# Nanobody contacts with an acyl carrier protein

The target is an acyl carrier protein from a Bacillota bacterium.

Target sequence: MAGTKGKADEVFAKVKEIIIREARVDEASVTPDATMNDLYADSATRMSIGDELDREFELGILDVDLAEDTTVQDIVDFIMEQLGESE

Starting nanobody, numbered sequentially along the chain: QVQLVESGGGSVQAGGSLRLSCAASGVTSSIYRMGWFRQAPGKQREFVAAINIVNGKTYYADSVKGRFTITRDNAKNTMYLQMDSLKPEDTAVYYCNAQEVSPGLRVKHYWGQGTQVTVSS

In silico complex, binder last:
Amino acid sequence: MAGTKGKADEVFAKVKEIIIREARVDEASVTPDATMNDLYADSATRMSIGDELDREFELGILDVDLAEDTTVQDIVDFIMEQLGESE
Amino acid sequence: QVQLVESGGGSVQAGGSLRLSCAASGVTSSIYRMGWFRQAPGKQREFVAAINIVNGKTYYADSVKGRFTITRDNAKNTMYLQMDSLKPEDTAVYYCNAQEVSPGLRVKHYWGQGTQVTVSS
Repeated sequence: MAGTKGKADEVFAKVKEIIIREARVDEASVTPDATMNDLYADSATRMSIGDELDREFELGILDVDLAEDTTVQDIVDFIMEQLGESE
Repeated sequence: QVQLVESGGGSVQAGGSLRLSCAASGVTSSIYRMGWFRQAPGKQREFVAAINIVNGKTYYADSVKGRFTITRDNAKNTMYLQMDSLKPEDTAVYYCNAQEVSPGLRVKHYWGQGTQVTVSS
């Protein structure tokens, strides 16, 4: 059983799948440092990604609002905090 | 704006129980999670328990799982922490916490004044 690091890898993989699907970008583009702007995620696309993140991870956030400068790693870090609170 | 008031702290012998309450006011729709943190003298504040106020999901630090239970009374905007099987290492100031999320997944924390819990051996 993998610990926190293995969980982070699992979360990253799920976040990447959501971004690829919703932003219609290639897998190589979805790196930890990539911002929503780097992924060409306009307002509607960011909303769609947010909705799918809430659905996948049961975040309980009515309006998951990603900023243009939000990175993929920022998303993963936020989700990890919610799942473990203290990582 | 958001105001959190704890009550229910006190002194108890090891093995005993206490129930903390947190009355919340000024809660906005952007508040999505409430919980408890604690701080022992000379140590950093640490997470204890949380509840998501939209979906009811609960979270616990490993050190309190099976002994502490977080619940929320939606009608009263009051959150509770039932602490059973208390140990001396649970001695700390307990803080009620509310979390607000804003664009970019930025989290702002609101804190109560704290209530002392002392568990003697």

Every structure and binding change described here is a computational prediction rather than an observation.

## The CDR loops around target D65, Q82 and E58

The first mutant carries P103->E in CDR3, where the proline rests against target D65. By the model's reckoning, it is about as good a binder as the parent sequence, which stays unchanged. The glutamate reaches target D65 and A67, and the added contact may be offset by repulsion between the two acids.

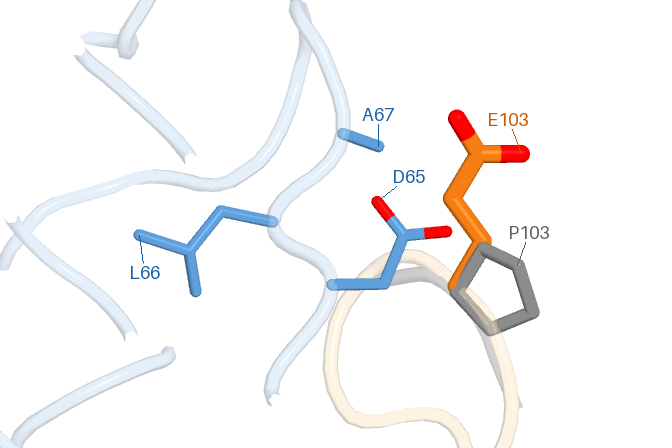
P103->E beside target D65, L66 and A67, with the old side chain gray, the new one orange and target residues blue. Here and below, any dashes link polar atoms that lie close in one sampled model; the discussion ignores those that don't recur across predictions.

The next mutant pairs R33->W in CDR1 with K57->N in CDR2. R33 hydrogen-bonds to the backbone and side chain of target Q82 and forms a salt bridge with E85, while K57 forms one with target E58. The pair appears severely detrimental to predicted binding and is dropped. The model cannot place this mutant reliably. Removing two positive charges that face acidic residues is a plausible cause, though their shares cannot be separated.

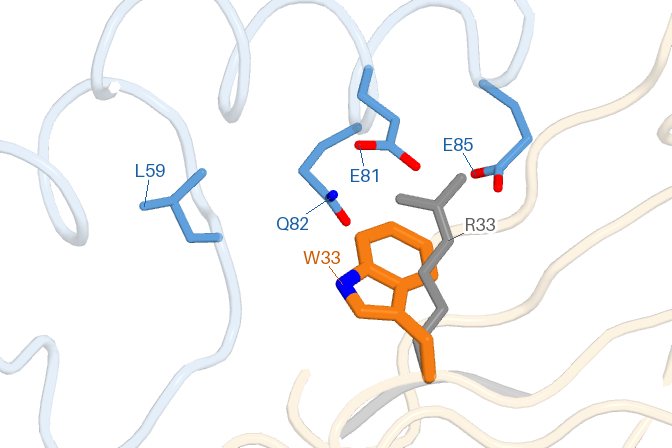
R33->W, laid onto the parent's pose, near target L59, E81, Q82 and E85.

N55->R replaces a CDR2 asparagine that hydrogen-bonds to the backbone of target E58. In the model, this mutant's engagement with the target likely fades, so the edit is left out. The arginine lies against target E58 and G60 with neither that bond nor a salt bridge, suggesting that a short, well-placed donor suits this spot better than extra charge.

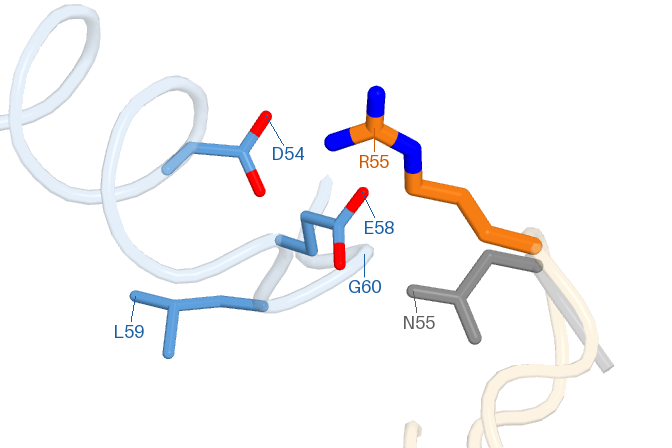
N55->R near target D54, E58, L59 and G60.

N52->Q and R106->K come together. N52, in CDR2, bonds to the backbone of target L59, and R106, in CDR3, pairs with target D69. Engineered into the parent sequence, the edits tighten predicted binding, and both are carried forward. Q52 keeps the L59 bond and adds one to target Q82, while K106 finds no lasting partner and binder V54 loses contact with target G60. Glutamine's longer reach may explain the gain, but neither edit is tested alone.

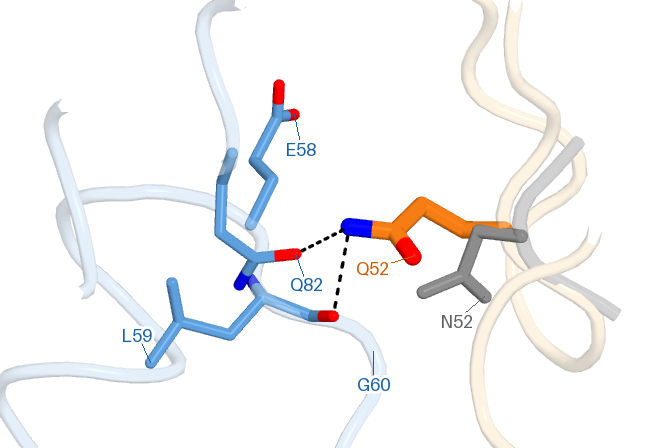
N52->Q among target E58, L59, G60 and Q82.

## CDR1 and CDR2 at the target's last helix, and the CDR3 turn

Y32->F is combined with G104->A. Y32, in CDR1, lies against target I61, F78 and Q82, and G104, in CDR3, makes a backbone-to-backbone hydrogen bond with target D65. The predicted outcome, with the parent sequence as the point of comparison, is a loss, and neither edit is kept. F32 retains the tyrosine's contacts, and framework F47 picks up target E87, but A104 only grazes target D65, A67 and T70. The missing backbone bond is the more visible suspect.

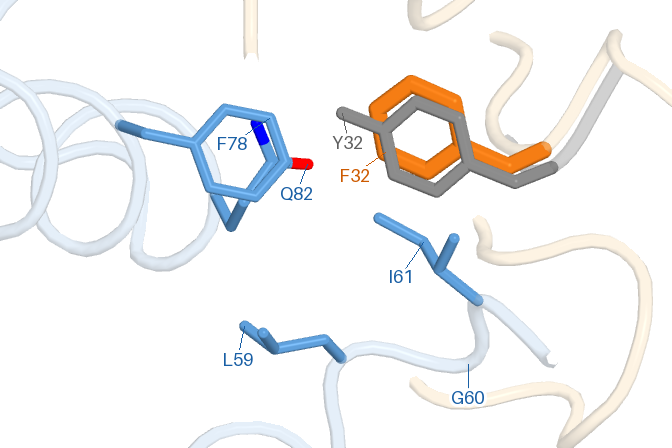
Y32->F near target L59, G60, I61, F78 and Q82.

K57->Y and P103->N change the lysine paired with target E58 and the proline touching target D65. The model rates this mutant a far weaker binder than the parent sequence, and it is set aside. N103 still meets D65, while Y57 touches and hydrogen-bonds to E58. A neutral bond may be a poor substitute for the salt bridge, although losing proline's rigidity could also contribute.

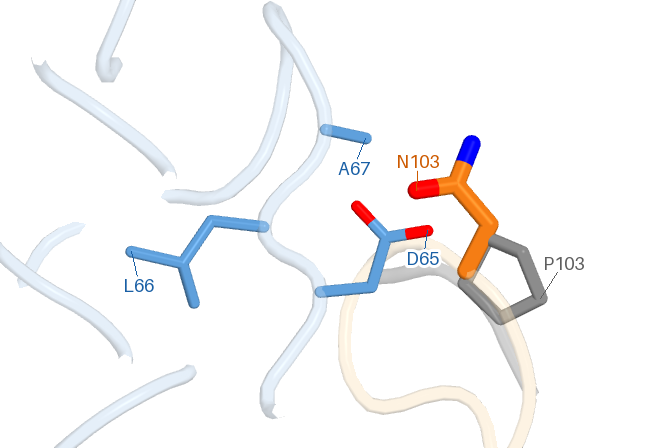
P103->N beside target D65, L66 and A67.

Y59->T is tried with P103->E. Binder Y59, in CDR2, leans on target Q82 and L83, and P103 on target D65. The combination appears beneficial to predicted binding and becomes the parent sequence. T59 only brushes target Q82, L83 and G84, and E103 again sits against A67 and the like-charged D65. Since P103->E alone was neutral in an earlier background, the threonine is the likelier contributor, though its sparse contacts do not explain why.

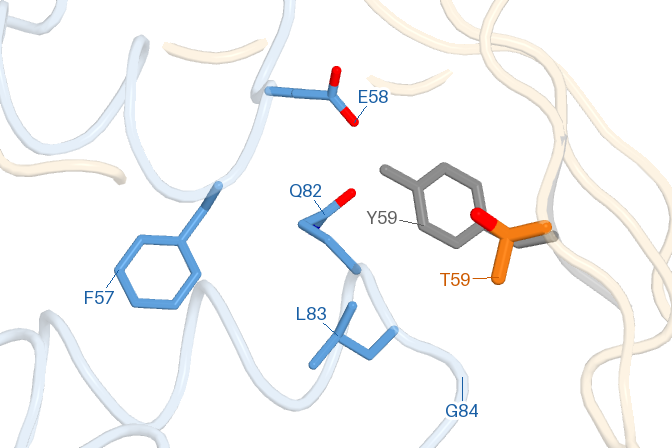
Y59->T near target F57, E58, Q82, L83 and G84.

R33->Y and E103->H replace the arginine bonded to target Q82 and the glutamate beside target D65 and A67. Modelled engagement with the target likely fades sharply, and the parent sequence stands. H103 trades the charge repulsion for a hydrogen bond to D65, which looks favorable, but Y33 scarcely reaches Q82. That points to the loss of arginine's hydrogen bonds as the probable cost.

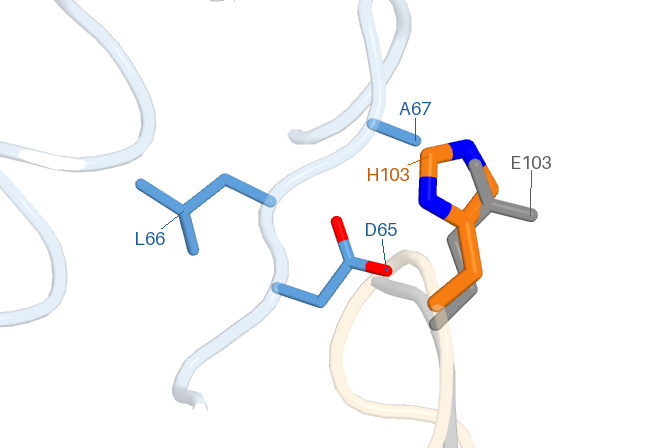
E103->H beside target D65, L66 and A67.

## CDR3 along target D65 to E81

K106->R and H109->N are both CDR3 edits. K106 has no stable partner, whereas H109 hydrogen-bonds to target E81. Introduced into the parent sequence, they loosen predicted binding and are not retained. R106 recovers the salt bridge to target D69, but N109 makes no lasting contact. The E81 bond may be worth more than that bridge.

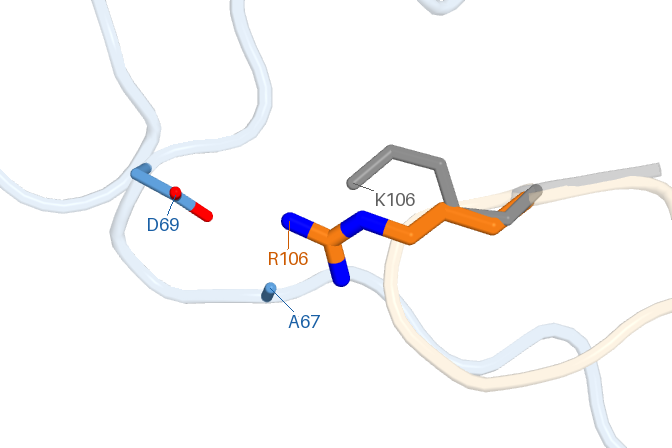
K106->R near target A67 and D69.

G104->N alone alters the glycine whose backbone bonds to target D65. Against the parent sequence, the computed outcome is a loss, so glycine stays. N104 touches and hydrogen-bonds to target T70, and binder V107 gains contact with target E81. However, the D65 backbone bond disappears, E103 leaves D65, and R33 loses a bond to target Q82. Alanine also gave up the backbone bond, so a side chain here probably disturbs the turn that presents it.

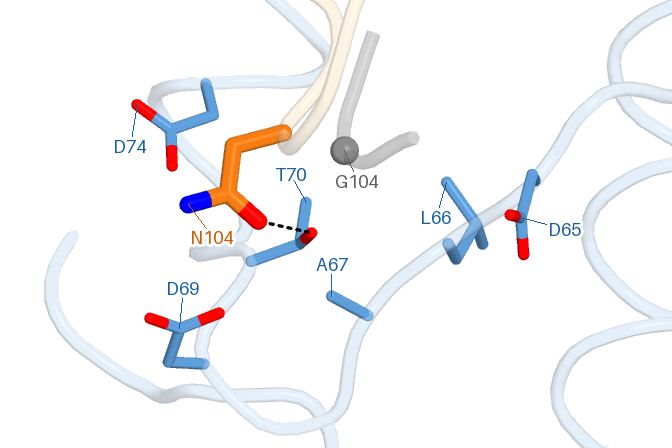
G104->N among target D65, L66, A67, D69, T70 and D74.

## CDR1 and CDR3 around target I61, F78 and Q82

Y32->R and R33->V change neighbors that both touch and hydrogen-bond to target Q82, with Y32 also covering target I61 and F78. By the model's estimate, the mutant is a much weaker binder than the parent sequence, and it is discarded. No dependable pose emerges. Valine cannot make arginine's side-chain bonds, and moving the charge one position along puts it beside hydrophobic residues; either could be responsible.

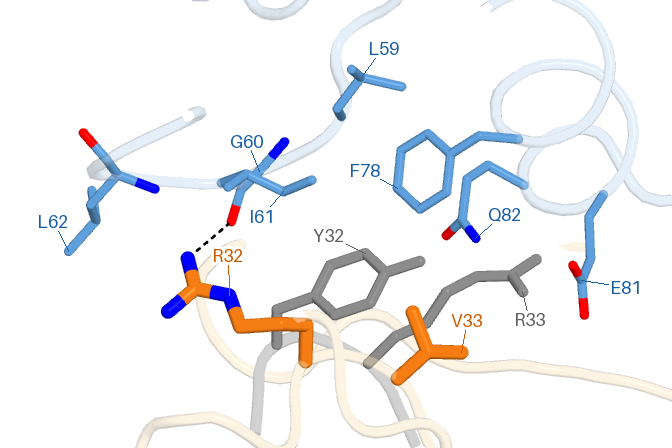
Y32->R and R33->V near target L59, G60, I61, L62, F78, E81 and Q82.

Y32->N is paired with L105->W. Y32 has the contacts just described, and L105, in CDR3, sits against target L66, I75 and F78. These edits appear beneficial to binding in the model, and both are carried forward. W105 spreads across target G50, L53, L59, I61, V64, L66 and F78 and hydrogen-bonds to the V64 backbone. N32 only skims target L59, G60 and Q82.

Elsewhere, binder R33 gains a bond to the target E81 backbone, binder Q99 bonds to target Q82, and E103 draws away from target D65 and A67. The large indole filling a hydrophobic pocket is the most plausible source of the gain, though the edits are not separated.

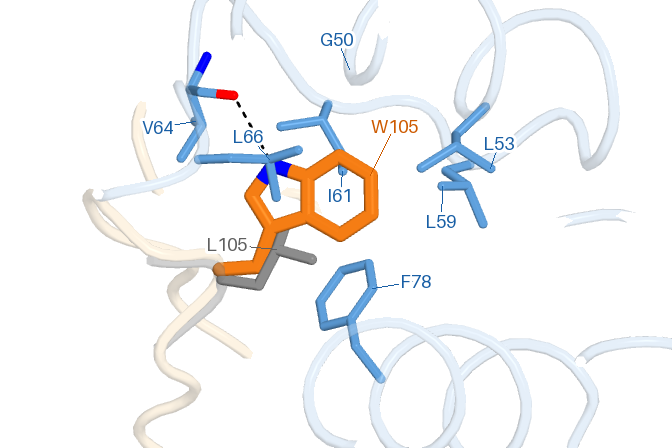
L105->W among target G50, L53, L59, I61, V64, L66 and F78.

R33->H comes with E103->G. R33 now bonds to the backbones of target E81 and Q82 and to the Q82 side chain, while E103 only grazes target V64, D65 and A67. The mutant's predicted engagement likely drops steeply, and it is not adopted. The model finds no trustworthy placement. With so little contact at 103, the shorter side chain at 33 is the likelier cause, although glycine could also make CDR3 too flexible.

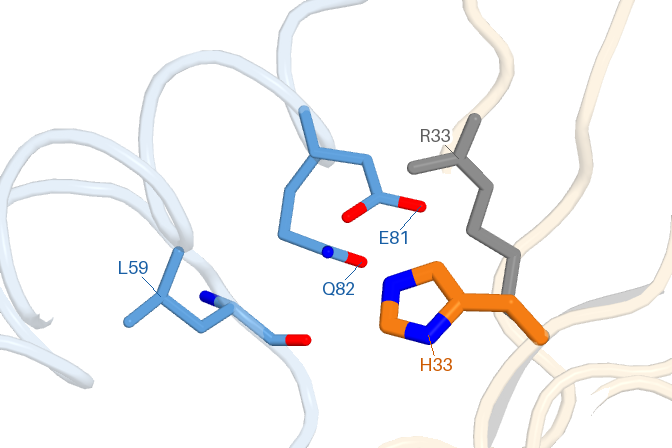
R33->H, laid onto the parent's pose, near target L59, E81 and Q82.

S29->M changes a CDR1 residue with no regular target contact, and Q99->R a CDR3 residue bonded to target Q82. Built into the parent sequence, the pair loosens modelled binding and is left out. M29 remains unengaged. R99 bonds to target Q82 and the L59 backbone, but R33 loses its bonds to E81 and Q82. The new arginine may be crowding or repelling the existing one.

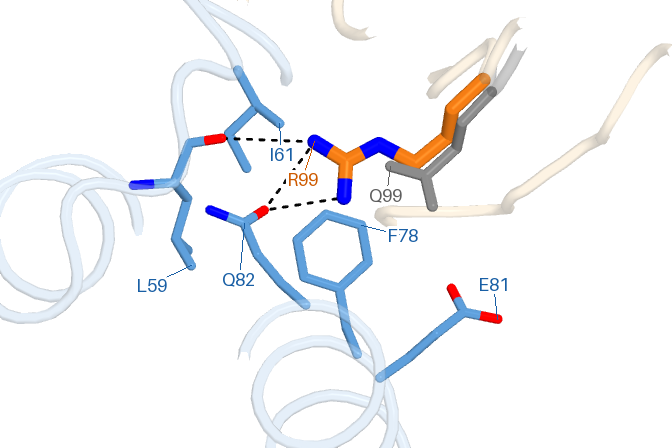
Q99->R near target L59, I61, F78, E81 and Q82.

E103->K and H109->T replace a glutamate in faint contact with target V64, D65 and A67 and the histidine bonded to target E81. Relative to the parent sequence, the predicted result is a loss, and neither edit stays. K103 meets D65 and A67 but approaches the like-charged target R46. T109 holds no contact, and binder F47 slips off target G84. Both the repulsion and the missing E81 bond could matter.

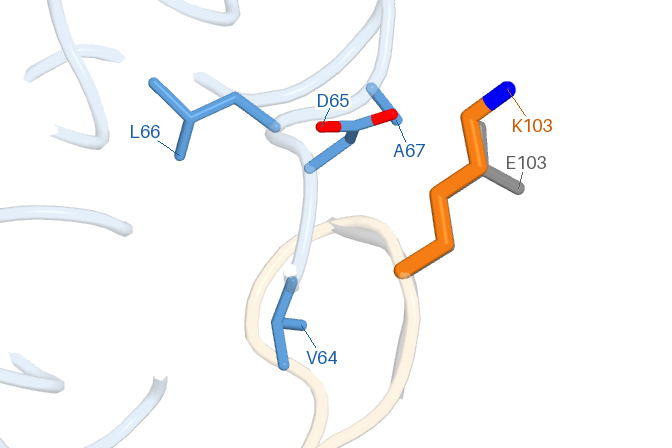
E103->K beside target V64, D65, L66 and A67.

N32->H alters the asparagine that skims target L59, G60 and Q82. By the model's reckoning, this mutant is a stronger binder than the parent sequence, and the edit is kept. H32 settles against target I61, probably because its ring restores some of the packing that tyrosine once supplied.

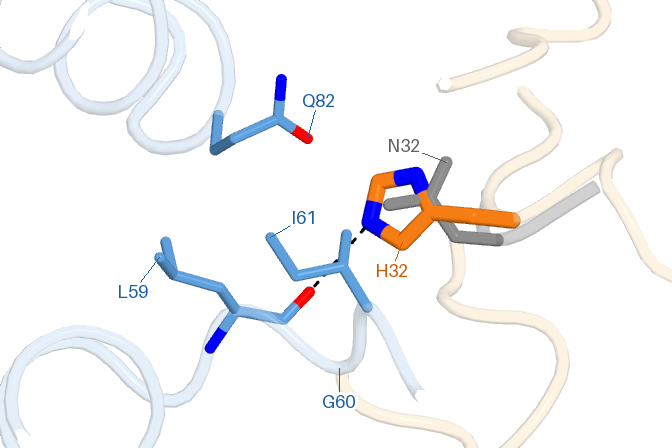
N32->H near target L59, G60, I61 and Q82.

## The whole interface

The best design carries Y32->H, N52->Q, Y59->T, P103->E, L105->W and R106->K. It is predicted to bind far better than the starting nanobody, with a confidently modelled interface.

Final sequence: QVQLVESGGGSVQAGGSLRLSCAASGVTSSIHRMGWFRQAPGKQREFVAAIQIVNGKTTYADSVKGRFTITRDNAKNTMYLQMDSLKPEDTAVYYCNAQEVSEGWKVKHYWGQGTQVTVSS

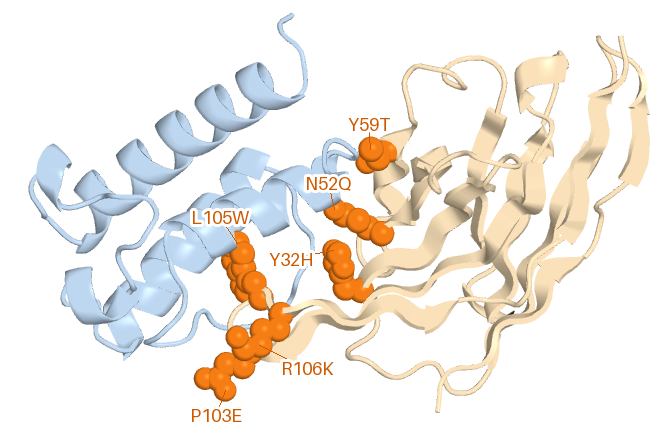
The final complex, with the target pale blue, the binder pale orange and side chains that differ from the start as orange spheres.

The predictions favor a hydrophobic center surrounded by well-placed hydrogen bonds. Binder W105 fills the pocket lined by target L53, L59, I61, V64, L66 and F78, supported by binder V101 and V107. A ring at binder position 32 covers target I61, and glycine at 104 preserves the backbone bond to target D65.

Around that center, the model favors binder R33 against the target E81 and Q82 backbone, Q99 at target Q82, and H109 at target E81. Every mutant lacking R33 fares far worse, as does every mutant lacking K57, and those lacking H109 fare worse, though each carries a second edit. In CDR2, the favored residues are Q52 bonding to the target E58 and L59 backbone, K57 beside target E58, N55, and the small T59 against target L83.

The predictions argue against a side chain at binder position 104 and against adding positive charge simply because the target is acidic. Mutants with arginine at 32, 55 or 99, or lysine at 103, are all predicted to bind less well, though only position 55 is tested alone. New contacts seem to be a poor trade when they displace these established hydrogen bonds.